Target, a CULT domain-containing protein from Gammaproteobacteria: MSELVTTKKKPTVIESLLDDFEEKLKKRSDNFIKCANCKHVLTHEDTAISVGGTHRHVKTNPFGLTFEFRCYSEALGCAISGPDESAHSWFPGCVWQYLHCEACNQHLGWFFHGSESFYGMRSDAICIE

Starting design, a 63-residue minibinder: MKKKSKREIAREILRNFLDSAVKYVENGGSIENVRKQLGSSTILSHYRKLSLDDLKKLRKEFQ

This is the structural model for those sequences.
């Protein structure tokens, strides 16, 4: 028997979330922040924020590695890993986890949270397109 | 050279996030950290207390 496609009258939770995200993106510019390695969409330039008075930070870890990173308020295209770490946090009052590209697992930076929550993404690990 | 539509981008972001969030919590990650990632996302308006089971159901609905 031929199929009859019936659409549900009520949207699912997923459909509601997609509608909400799409509406947000319609109000934003077309400039996405993408993984430099695989071009996976990580966040949007409109989520850029300043933390401690600046968007762009240069920090050195205990091993002497220096990173330039930029701060964002959203990063749903990224994965976090590991427990809350308090050691060597560059931002007082925040713990952190490593942040990776969800698609290719490239290290992107850190998720900081505590007194405030934000994502630090390494400038050399992201691109804007 | 085709641009993804904004709905396709939103779908890709949400799908990948749900998959990684389930894996994070299943591997002992705190679901509170997932809630913090969702921050201003409207997903939290659908759940009073987000659980691993809620994340798994959402992921399944996406498939």
């Amino acid at each position: 028997m031929s199929e009859l496609v019936t659409t549900k009258k009520k949207p699912t939770v997923i459909e509601s979330l997609l509608d909400d995200f799409e509406e947000k993106l319609k109000k934003r510019s077309d400039n996405f922040i993408k993984c430099a390695n695989c071009k996976h969409v990580l966040t949007h330039e409109d989520t850029a924020i300043s933390v401690g008075g600046t968007h762009r930070h240069v920090k050195t870890n205990p091993f002497g590695l220096t990173f330039e990173f930029r701060c964002y308020s959203e990063a749903l295209g990224c994965a976090i890993s590991g427990p809350d770490e308090s050691a060597h946090s560059w931002f007082p009052g925040c713990v952190w986890q490593y942040l990776h590209c969800e698609a290719c697992n490239q290290h992107l930076g850190w998720f900081f949270h505590g007194s405030e929550s934000f994502y630090g993404m390494r400038s050399d690990a992201i691109c804007i397109e | 050279m085709k641009k993804k539509s904004k709905r396709e981008i939103a779908r890709e972001i949400l799908r990948n996030f749900l998959d990684s969030a389930v894996k994070y919590v299943e591997n002992g990650g705190s679901i509170e950290n997932v809630r913090k990632q969702l921050g201003s996302s409207t997903i939290l308006s659908h759940y009073r207390k987000l659980s691993l089971d809620d994340l798994k159901k959402l992921r399944k609905e996406f498939q």

The site combines a target helix, including Ile14, Leu17, Leu18, Phe21 and Leu25, with loops and strands carrying Val41, Leu76, Ile80, Phe111 and His113. The binder's first helix touches both regions, its second meets the strands, and its third rests against the target helix. All structures and outcomes here are computed predictions, untested by experiment. Each mutant is made from, and compared with, the best design so far.

Q: Would N33S hurt the binder's grip on the target?

A: No, it is predicted to improve it. In the binder's second helix, Asn33 hydrogen-bonds to target Asp84 and His113; the shorter serine bonds to target Gln97 instead. Binder Tyr24 also gains a bond to that glutamine, and binder Ser40 to target Tyr119. Although some packing on the target helix is lost, serine may seat the binder better against the strands. N33S is carried forward.

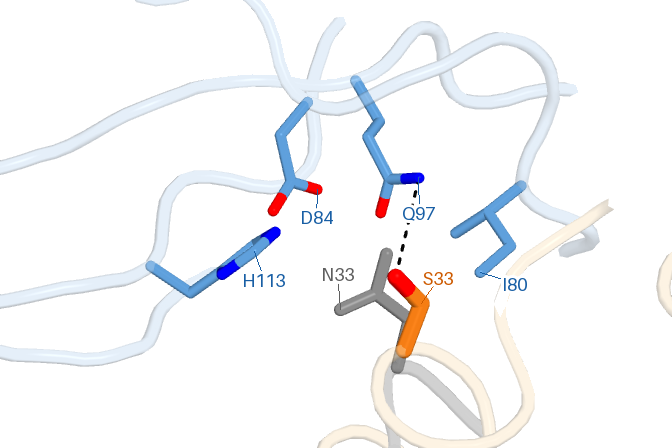
N33S near target Asp84, Gln97 and His113, with the old side chain gray, the new one orange and target residues blue. These views use one predicted model apiece and draw its polar contacts as dashes; only those that persist from model to model count as bonds in the text.

Q: Suppose I13Y/K36H is introduced. What happens to binding?

A: Predicted binding decreases sharply. In the binder's first helix, Ile13 nestles against target Phe21, Val41 and Leu76, whereas the bulkier tyrosine misses Val41. In the second helix, His36 still touches target Phe111 and His113 but lacks lysine's hydrogen bond to the latter. Either substitution could be responsible.

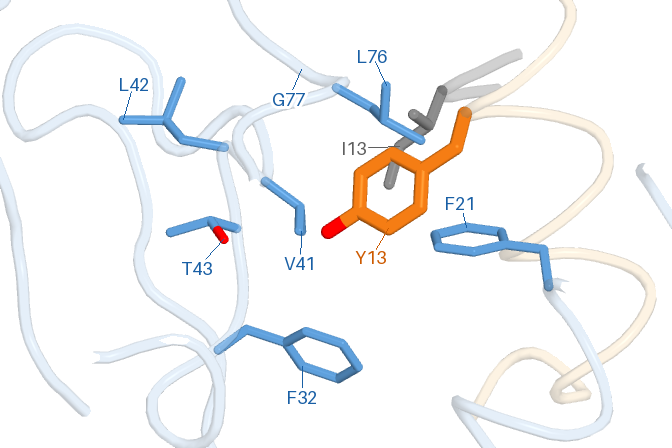
I13Y near target Phe21, Val41 and Leu76.

Q: Would the K6L mutant outcompete the best design so far?

A: No, it is predicted to lose. Lys6, early in the binder's first helix, lies against target Leu25, Lys26 and Phe32, hydrogen-bonds to the backbone of target Leu25 and Arg28, and forms a salt bridge with target Asp30. Leucine keeps only the packing, suggesting that the charged tip matters.

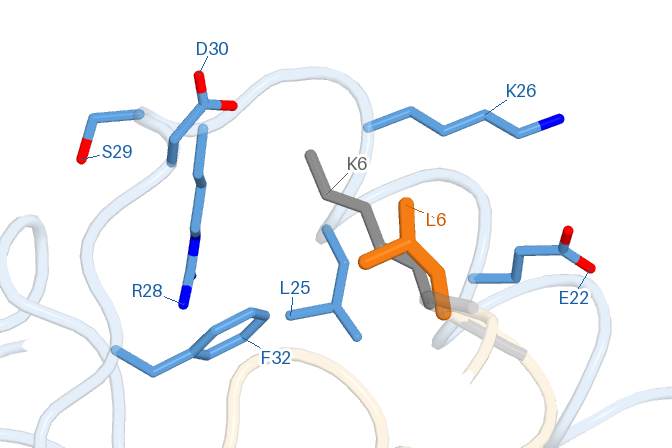
K6L near target Leu25, Arg28 and Asp30.

Q: What happens to binding with K6P/S33D?

A: It is predicted to get much weaker, and the binder cannot be placed reliably. Proline lacks the amine that binder Lys6 offers target Asp30, while aspartate adds negative charge where binder Ser33 bonds to target Gln97. Both are plausible costs.

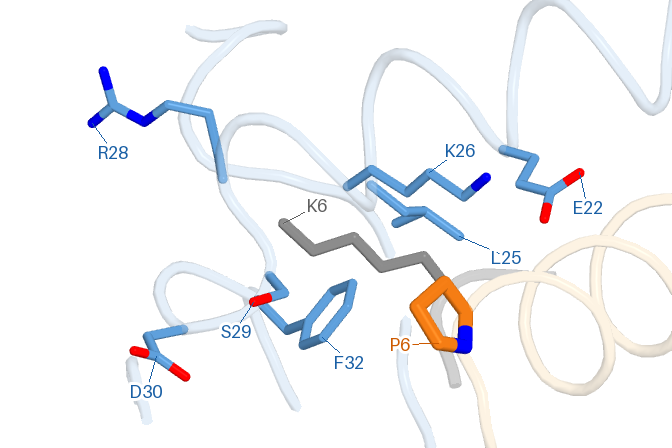
K6P near target Leu25, Lys26 and Asp30.

Q: Does the F62L mutant gain or lose affinity?

A: It loses predicted affinity. Phenylalanine and leucine both touch target Ile14 from the binder's third helix, so the local contacts do not explain the result. Elsewhere, binder Phe17 and Ser41 leave target Leu76, hinting at a small repositioning.

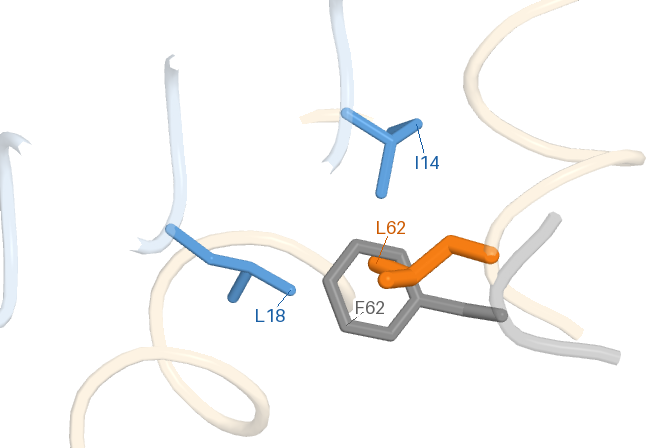
F62L near target Ile14 and Leu18.

Q: Would K6F/K36T hurt the binder's grip?

A: Yes, it is predicted to weaken binding greatly. Binder Phe6 preserves lysine's packing but cannot make its backbone hydrogen bonds or salt bridge to target Asp30. The short Thr36 of the binder reaches target Phe111 but no longer His113. The two effects cannot be separated.

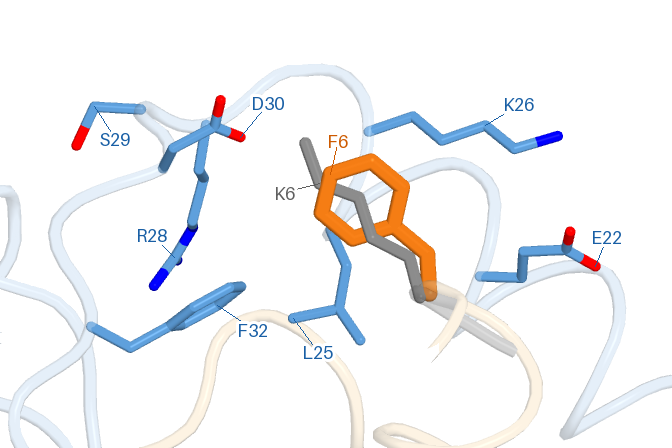
K6F near target Leu25, Asp30 and Phe32.

Q: Suppose K6Y/Y47R is introduced. What happens to binding?

A: Predicted binding decreases. Binder Tyr6 hydrogen-bonds to target Asp30, but the salt bridge and backbone bonds disappear. In a binder loop, Tyr47 covers target Leu17, whereas arginine finds no lasting partner. Losing the charge pair, the hydrophobic cover or both may explain the decline.

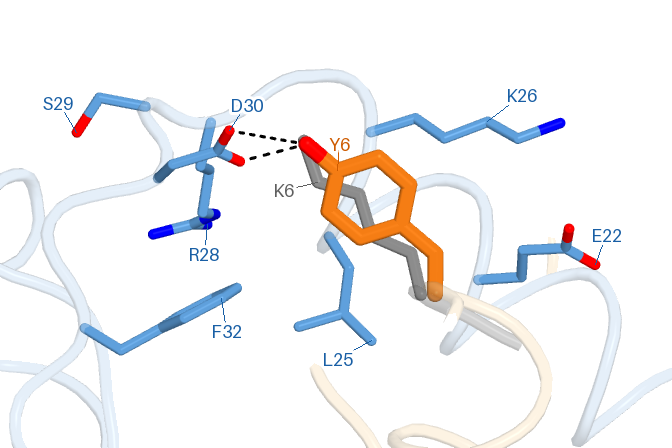
K6Y near target Leu25, Asp30 and Phe32.

Q: Would the K6E/E12S mutant outcompete the best design so far?

A: No, it is predicted to lose badly, with no trustworthy bound arrangement. Glutamate reverses the charge that faced target Asp30, which could cause repulsion. Glu12, in the binder's first helix, only grazed target His40 and Glu102, but its replacement may also contribute.

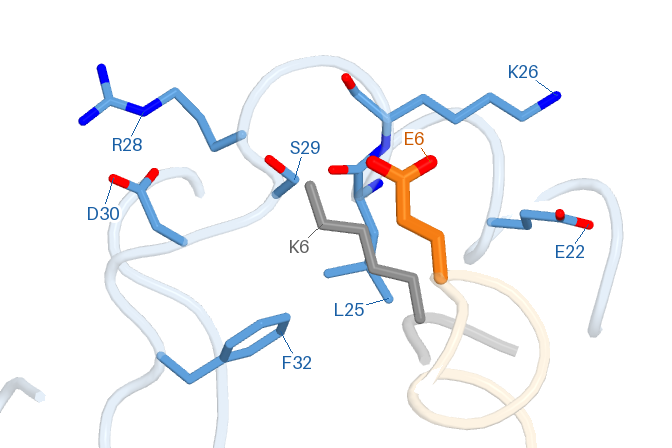
K6E near target Lys26, Arg28 and Asp30.

Q: What happens to binding with R7N/E12Q?

A: It is predicted to get much weaker, and the binder's placement becomes uncertain. Arg7, in the binder's first helix, forms salt bridges with target Asp19 and Glu22, which a short, neutral asparagine cannot reproduce. Binder position 12 loses its charge too, so the cause remains open.

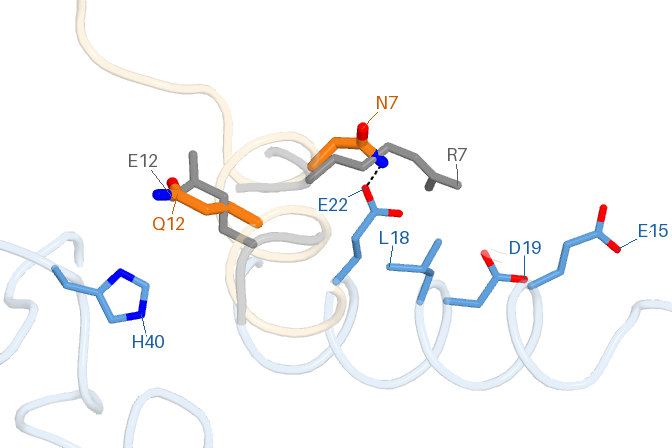
R7N/E12Q near target Asp19, Glu22 and His40.

Q: Does the I13T/Y24W mutant gain or lose affinity?

A: It loses a great deal of predicted affinity, leaving no dependable model of the complex. Threonine brings a hydroxyl to binder Ile13's hydrophobic patch. Tyr24, in the binder's first helix, rests on target Ile80 and Ser81 and hydrogen-bonds to target Gln97 and the Gly82 backbone; tryptophan is larger and lacks its hydroxyl. Either could spoil the fit.

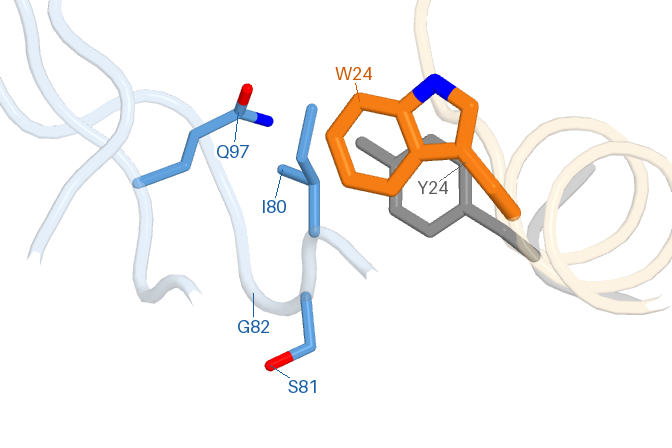
Y24W near target Ile80, Ser81, Gly82 and Gln97.

Q: Would I13T alone hurt the binder's grip?

A: Yes, it is predicted to weaken binding greatly. Threonine still touches target Phe21 and Leu76 but loses Val41. Being smaller and more polar than isoleucine, it probably fills this patch poorly.

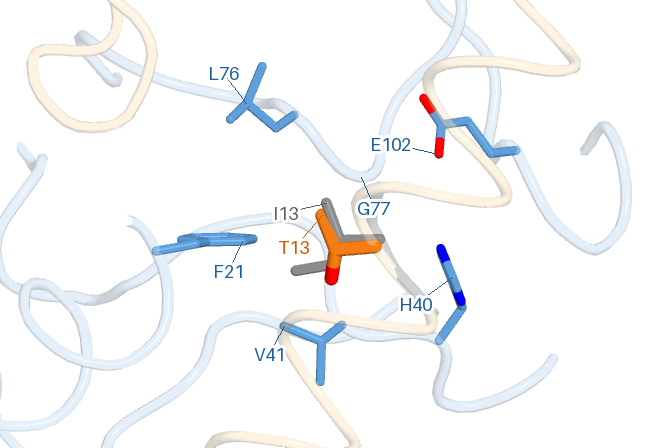
I13T near target Phe21, Val41 and Leu76.

Q: Suppose E12A is introduced. What happens to binding?

A: Predicted binding decreases sharply. Glutamate and alanine both merely brush target His40 and Glu102, so direct contacts offer no explanation. Farther away, binder Phe17 and Ser41 lose target Leu76, and binder Lys36 packs less against target His113.

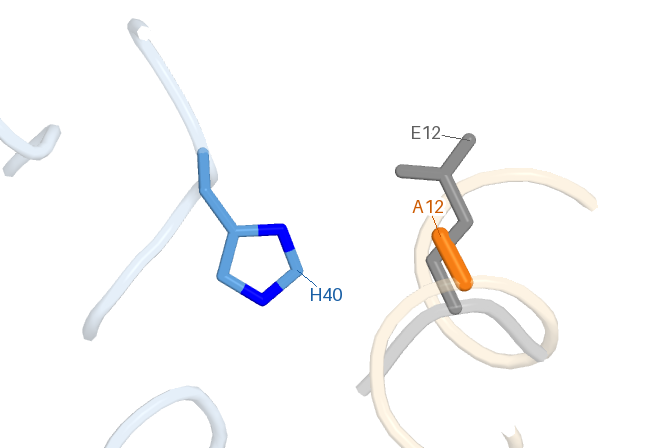
E12A near target His40.

Q: Would the R11M/T42D mutant outcompete the best design so far?

A: Yes, it is predicted to. In the binder's first helix, Met11 touches target Leu18 as arginine did, and an uncharged chain may suit that hydrophobic neighbour. In a binder loop, Asp42 gives up threonine's hydrogen bonds to target Glu74 and just skims target Lys24. Binder Gln37 gains a bond to the target Ala75 backbone, and binder Leu58 reaches target Leu17. Neither substitution can be credited alone; both are carried forward.

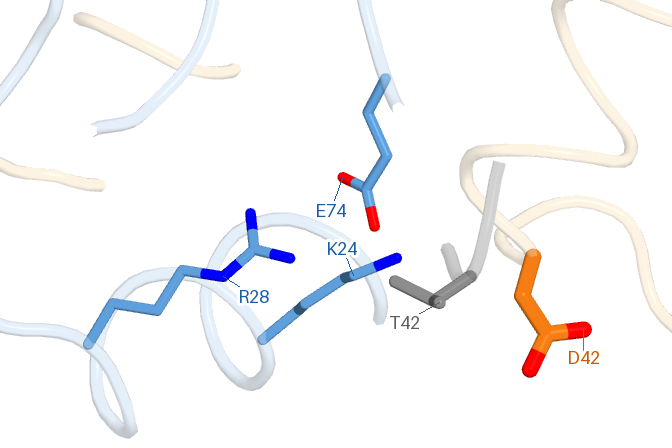
T42D near target Lys24, Arg28 and Glu74.

Q: What happens to binding with K6P/I13T?

A: It is predicted to get much weaker. Of lysine's partners, binder Pro6 retains only target Lys26, while binder Thr13 keeps target Leu76 but loses Phe21 and Val41. The first helix appears loosened at both positions.

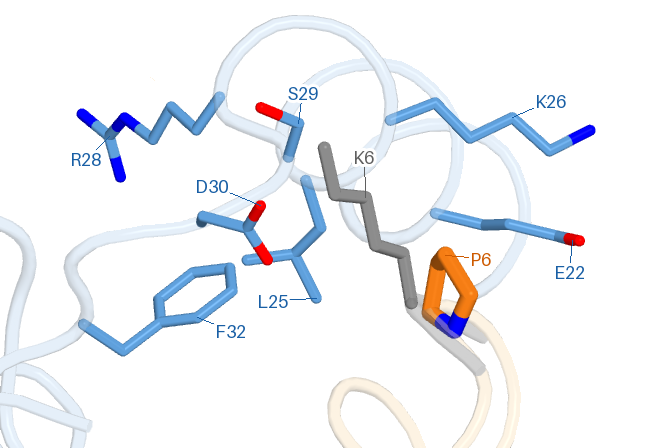
K6P near target Leu25, Lys26 and Asp30.

Q: Does the K2S/K36I mutant gain or lose affinity?

A: It gains predicted affinity. Position 2, at the binder's amino terminus, has no persistent target contact with either side chain. Binder Ile36 gives up lysine's hydrogen bond to target His113 but still lies against that ring and Phe111. A hydrophobic side chain may suit these rings, though K2S could contribute. Both substitutions are carried forward.

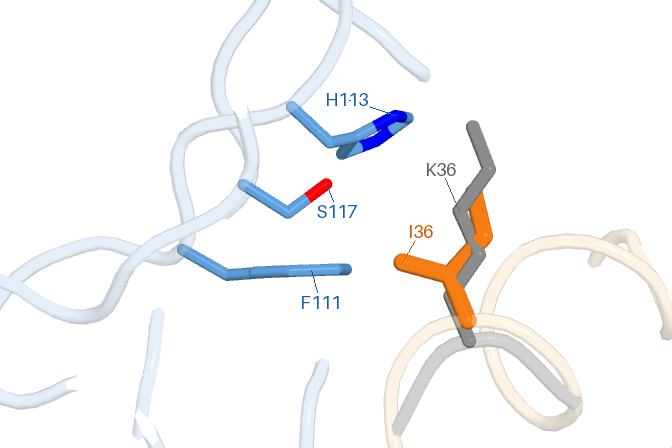
K36I near target Phe111, His113 and Ser117.

Q: Would N16F/S40K hurt the binder's grip?

A: Yes, it is predicted to weaken binding greatly. Asn16, in the binder's first helix, fits against target His40, Glu102 and Ala103. Ser40, in the second, hydrogen-bonds to target Tyr119 and the Ser73 backbone. The binder shifts and neither replacement keeps a stable contact, suggesting that one or both are too bulky.

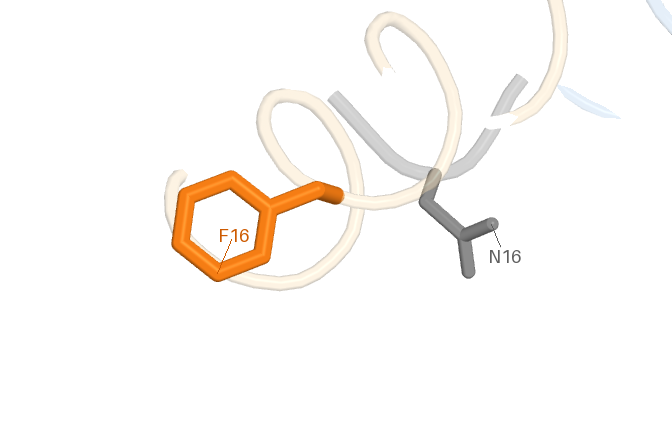
N16F, with the old binder laid onto the new pose and no target residue close enough to draw.

Q: Suppose S40K/F62L is introduced. What happens to binding?

A: Predicted binding decreases sharply. Binder Lys40 bonds to the target Ser117 backbone in place of serine's partners, and binder Gln37 loses its bonds to the backbone of target Ala75 and Cys78. Binder Leu62 keeps target Ile14 but misses Leu18, which phenylalanine reaches in the best design so far. F62L was unfavorable alone earlier, so lysine may be only part of the cause.

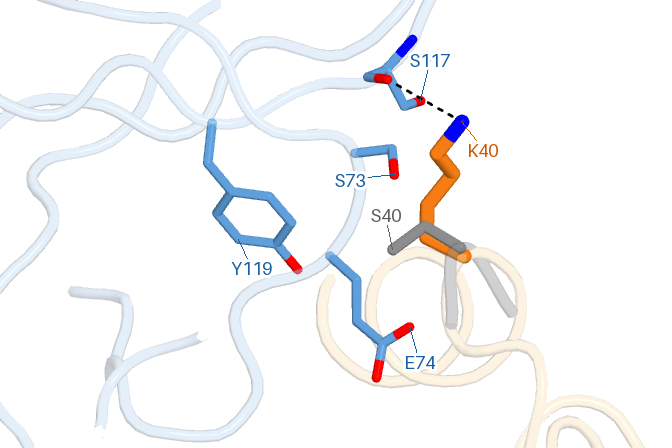
S40K near target Ser73, Ser117 and Tyr119.

Q: Would I13T, added to the current best design so far, outcompete it?

A: No, it is predicted to lose, though less heavily than before. Threonine again misses target Val41, and binder Ile9 loses that contact too. New packing elsewhere, including binder Leu44 on target Leu17, apparently does not compensate.

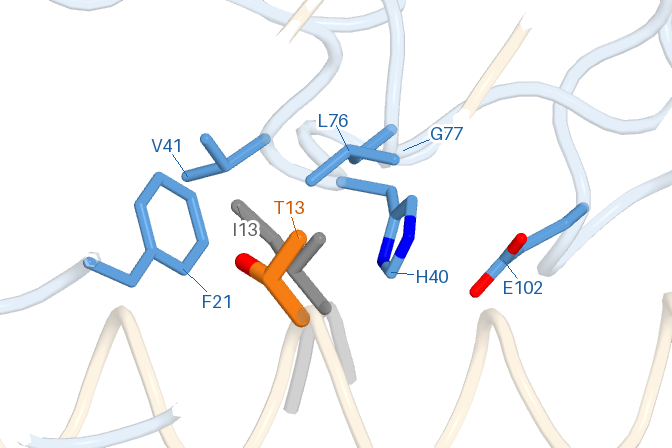
I13T near target Phe21, Val41 and Leu76.

Q: What happens to binding with K6P alone?

A: It is predicted to get much weaker. Proline touches target Leu25 and Lys26 but forfeits the Asp30 salt bridge, the Leu25 backbone bond and the packing on Phe32. Lacking a backbone NH, it may also disturb the binder's helix.

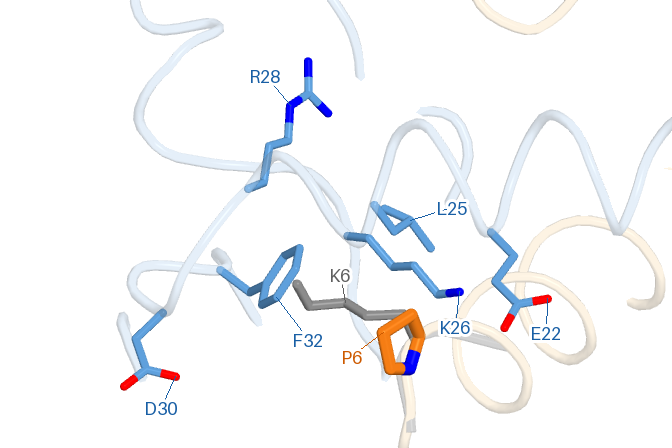
K6P near target Leu25, Asp30 and Phe32.

The best design overall carries K2S/R11M/N33S/K36I/T42D: MSKKSKREIAMEILRNFLDSAVKYVENGGSIESVRIQLGSSDILSHYRKLSLDDLKKLRKEFQ

It is predicted to bind far better than the starting design, with a confidently modelled interface.

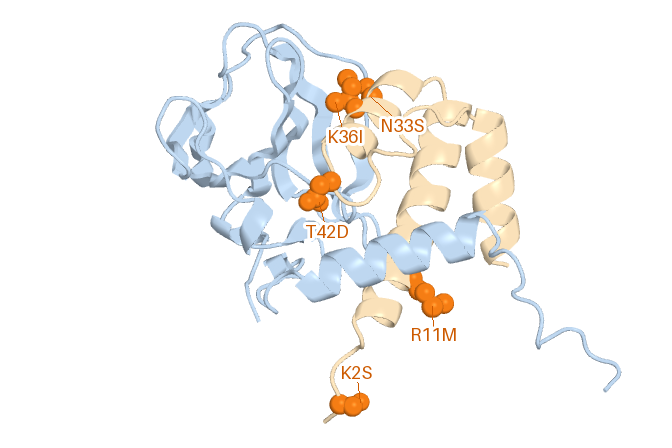
The final complex, with the target pale blue, the binder pale orange and side chains that differ from the start as orange spheres.

For this target, the predictions favor a hydrophobic first helix with well-placed positive charges. Binder Ile13 suits target Phe21, Val41 and Leu76, supported by binder Ile9, Leu14 and Phe17. Binder Lys6 supplies both packing and a charged tip for target Asp30, and every mutant replacing it fares worse. Binder Arg7 pairs with target Asp19 and Glu22, though it is never changed alone.

Across the rest of the site, the predictions favor small polar serines at binder positions 33 and 40, for target Gln97 and Tyr119, and the aromatic Phe62 of the binder over target Ile14 and Leu18. Binder Asn16, Tyr24, Gln37 and Tyr47 add packing and hydrogen bonds. Binder Met11, Ile36 and Asp42 are supported only as parts of paired substitutions; in the final model, Asp42 forms a salt bridge with target Arg28 but sits near the like charge of target Glu74.

The predictions argue against removing the positive charge at binder position 6, putting threonine at 13 or leucine at 62, and, more tentatively, adding bulk at 13, 16, 24 or 40. They also favor keeping binder Glu12, for reasons its contacts do not reveal.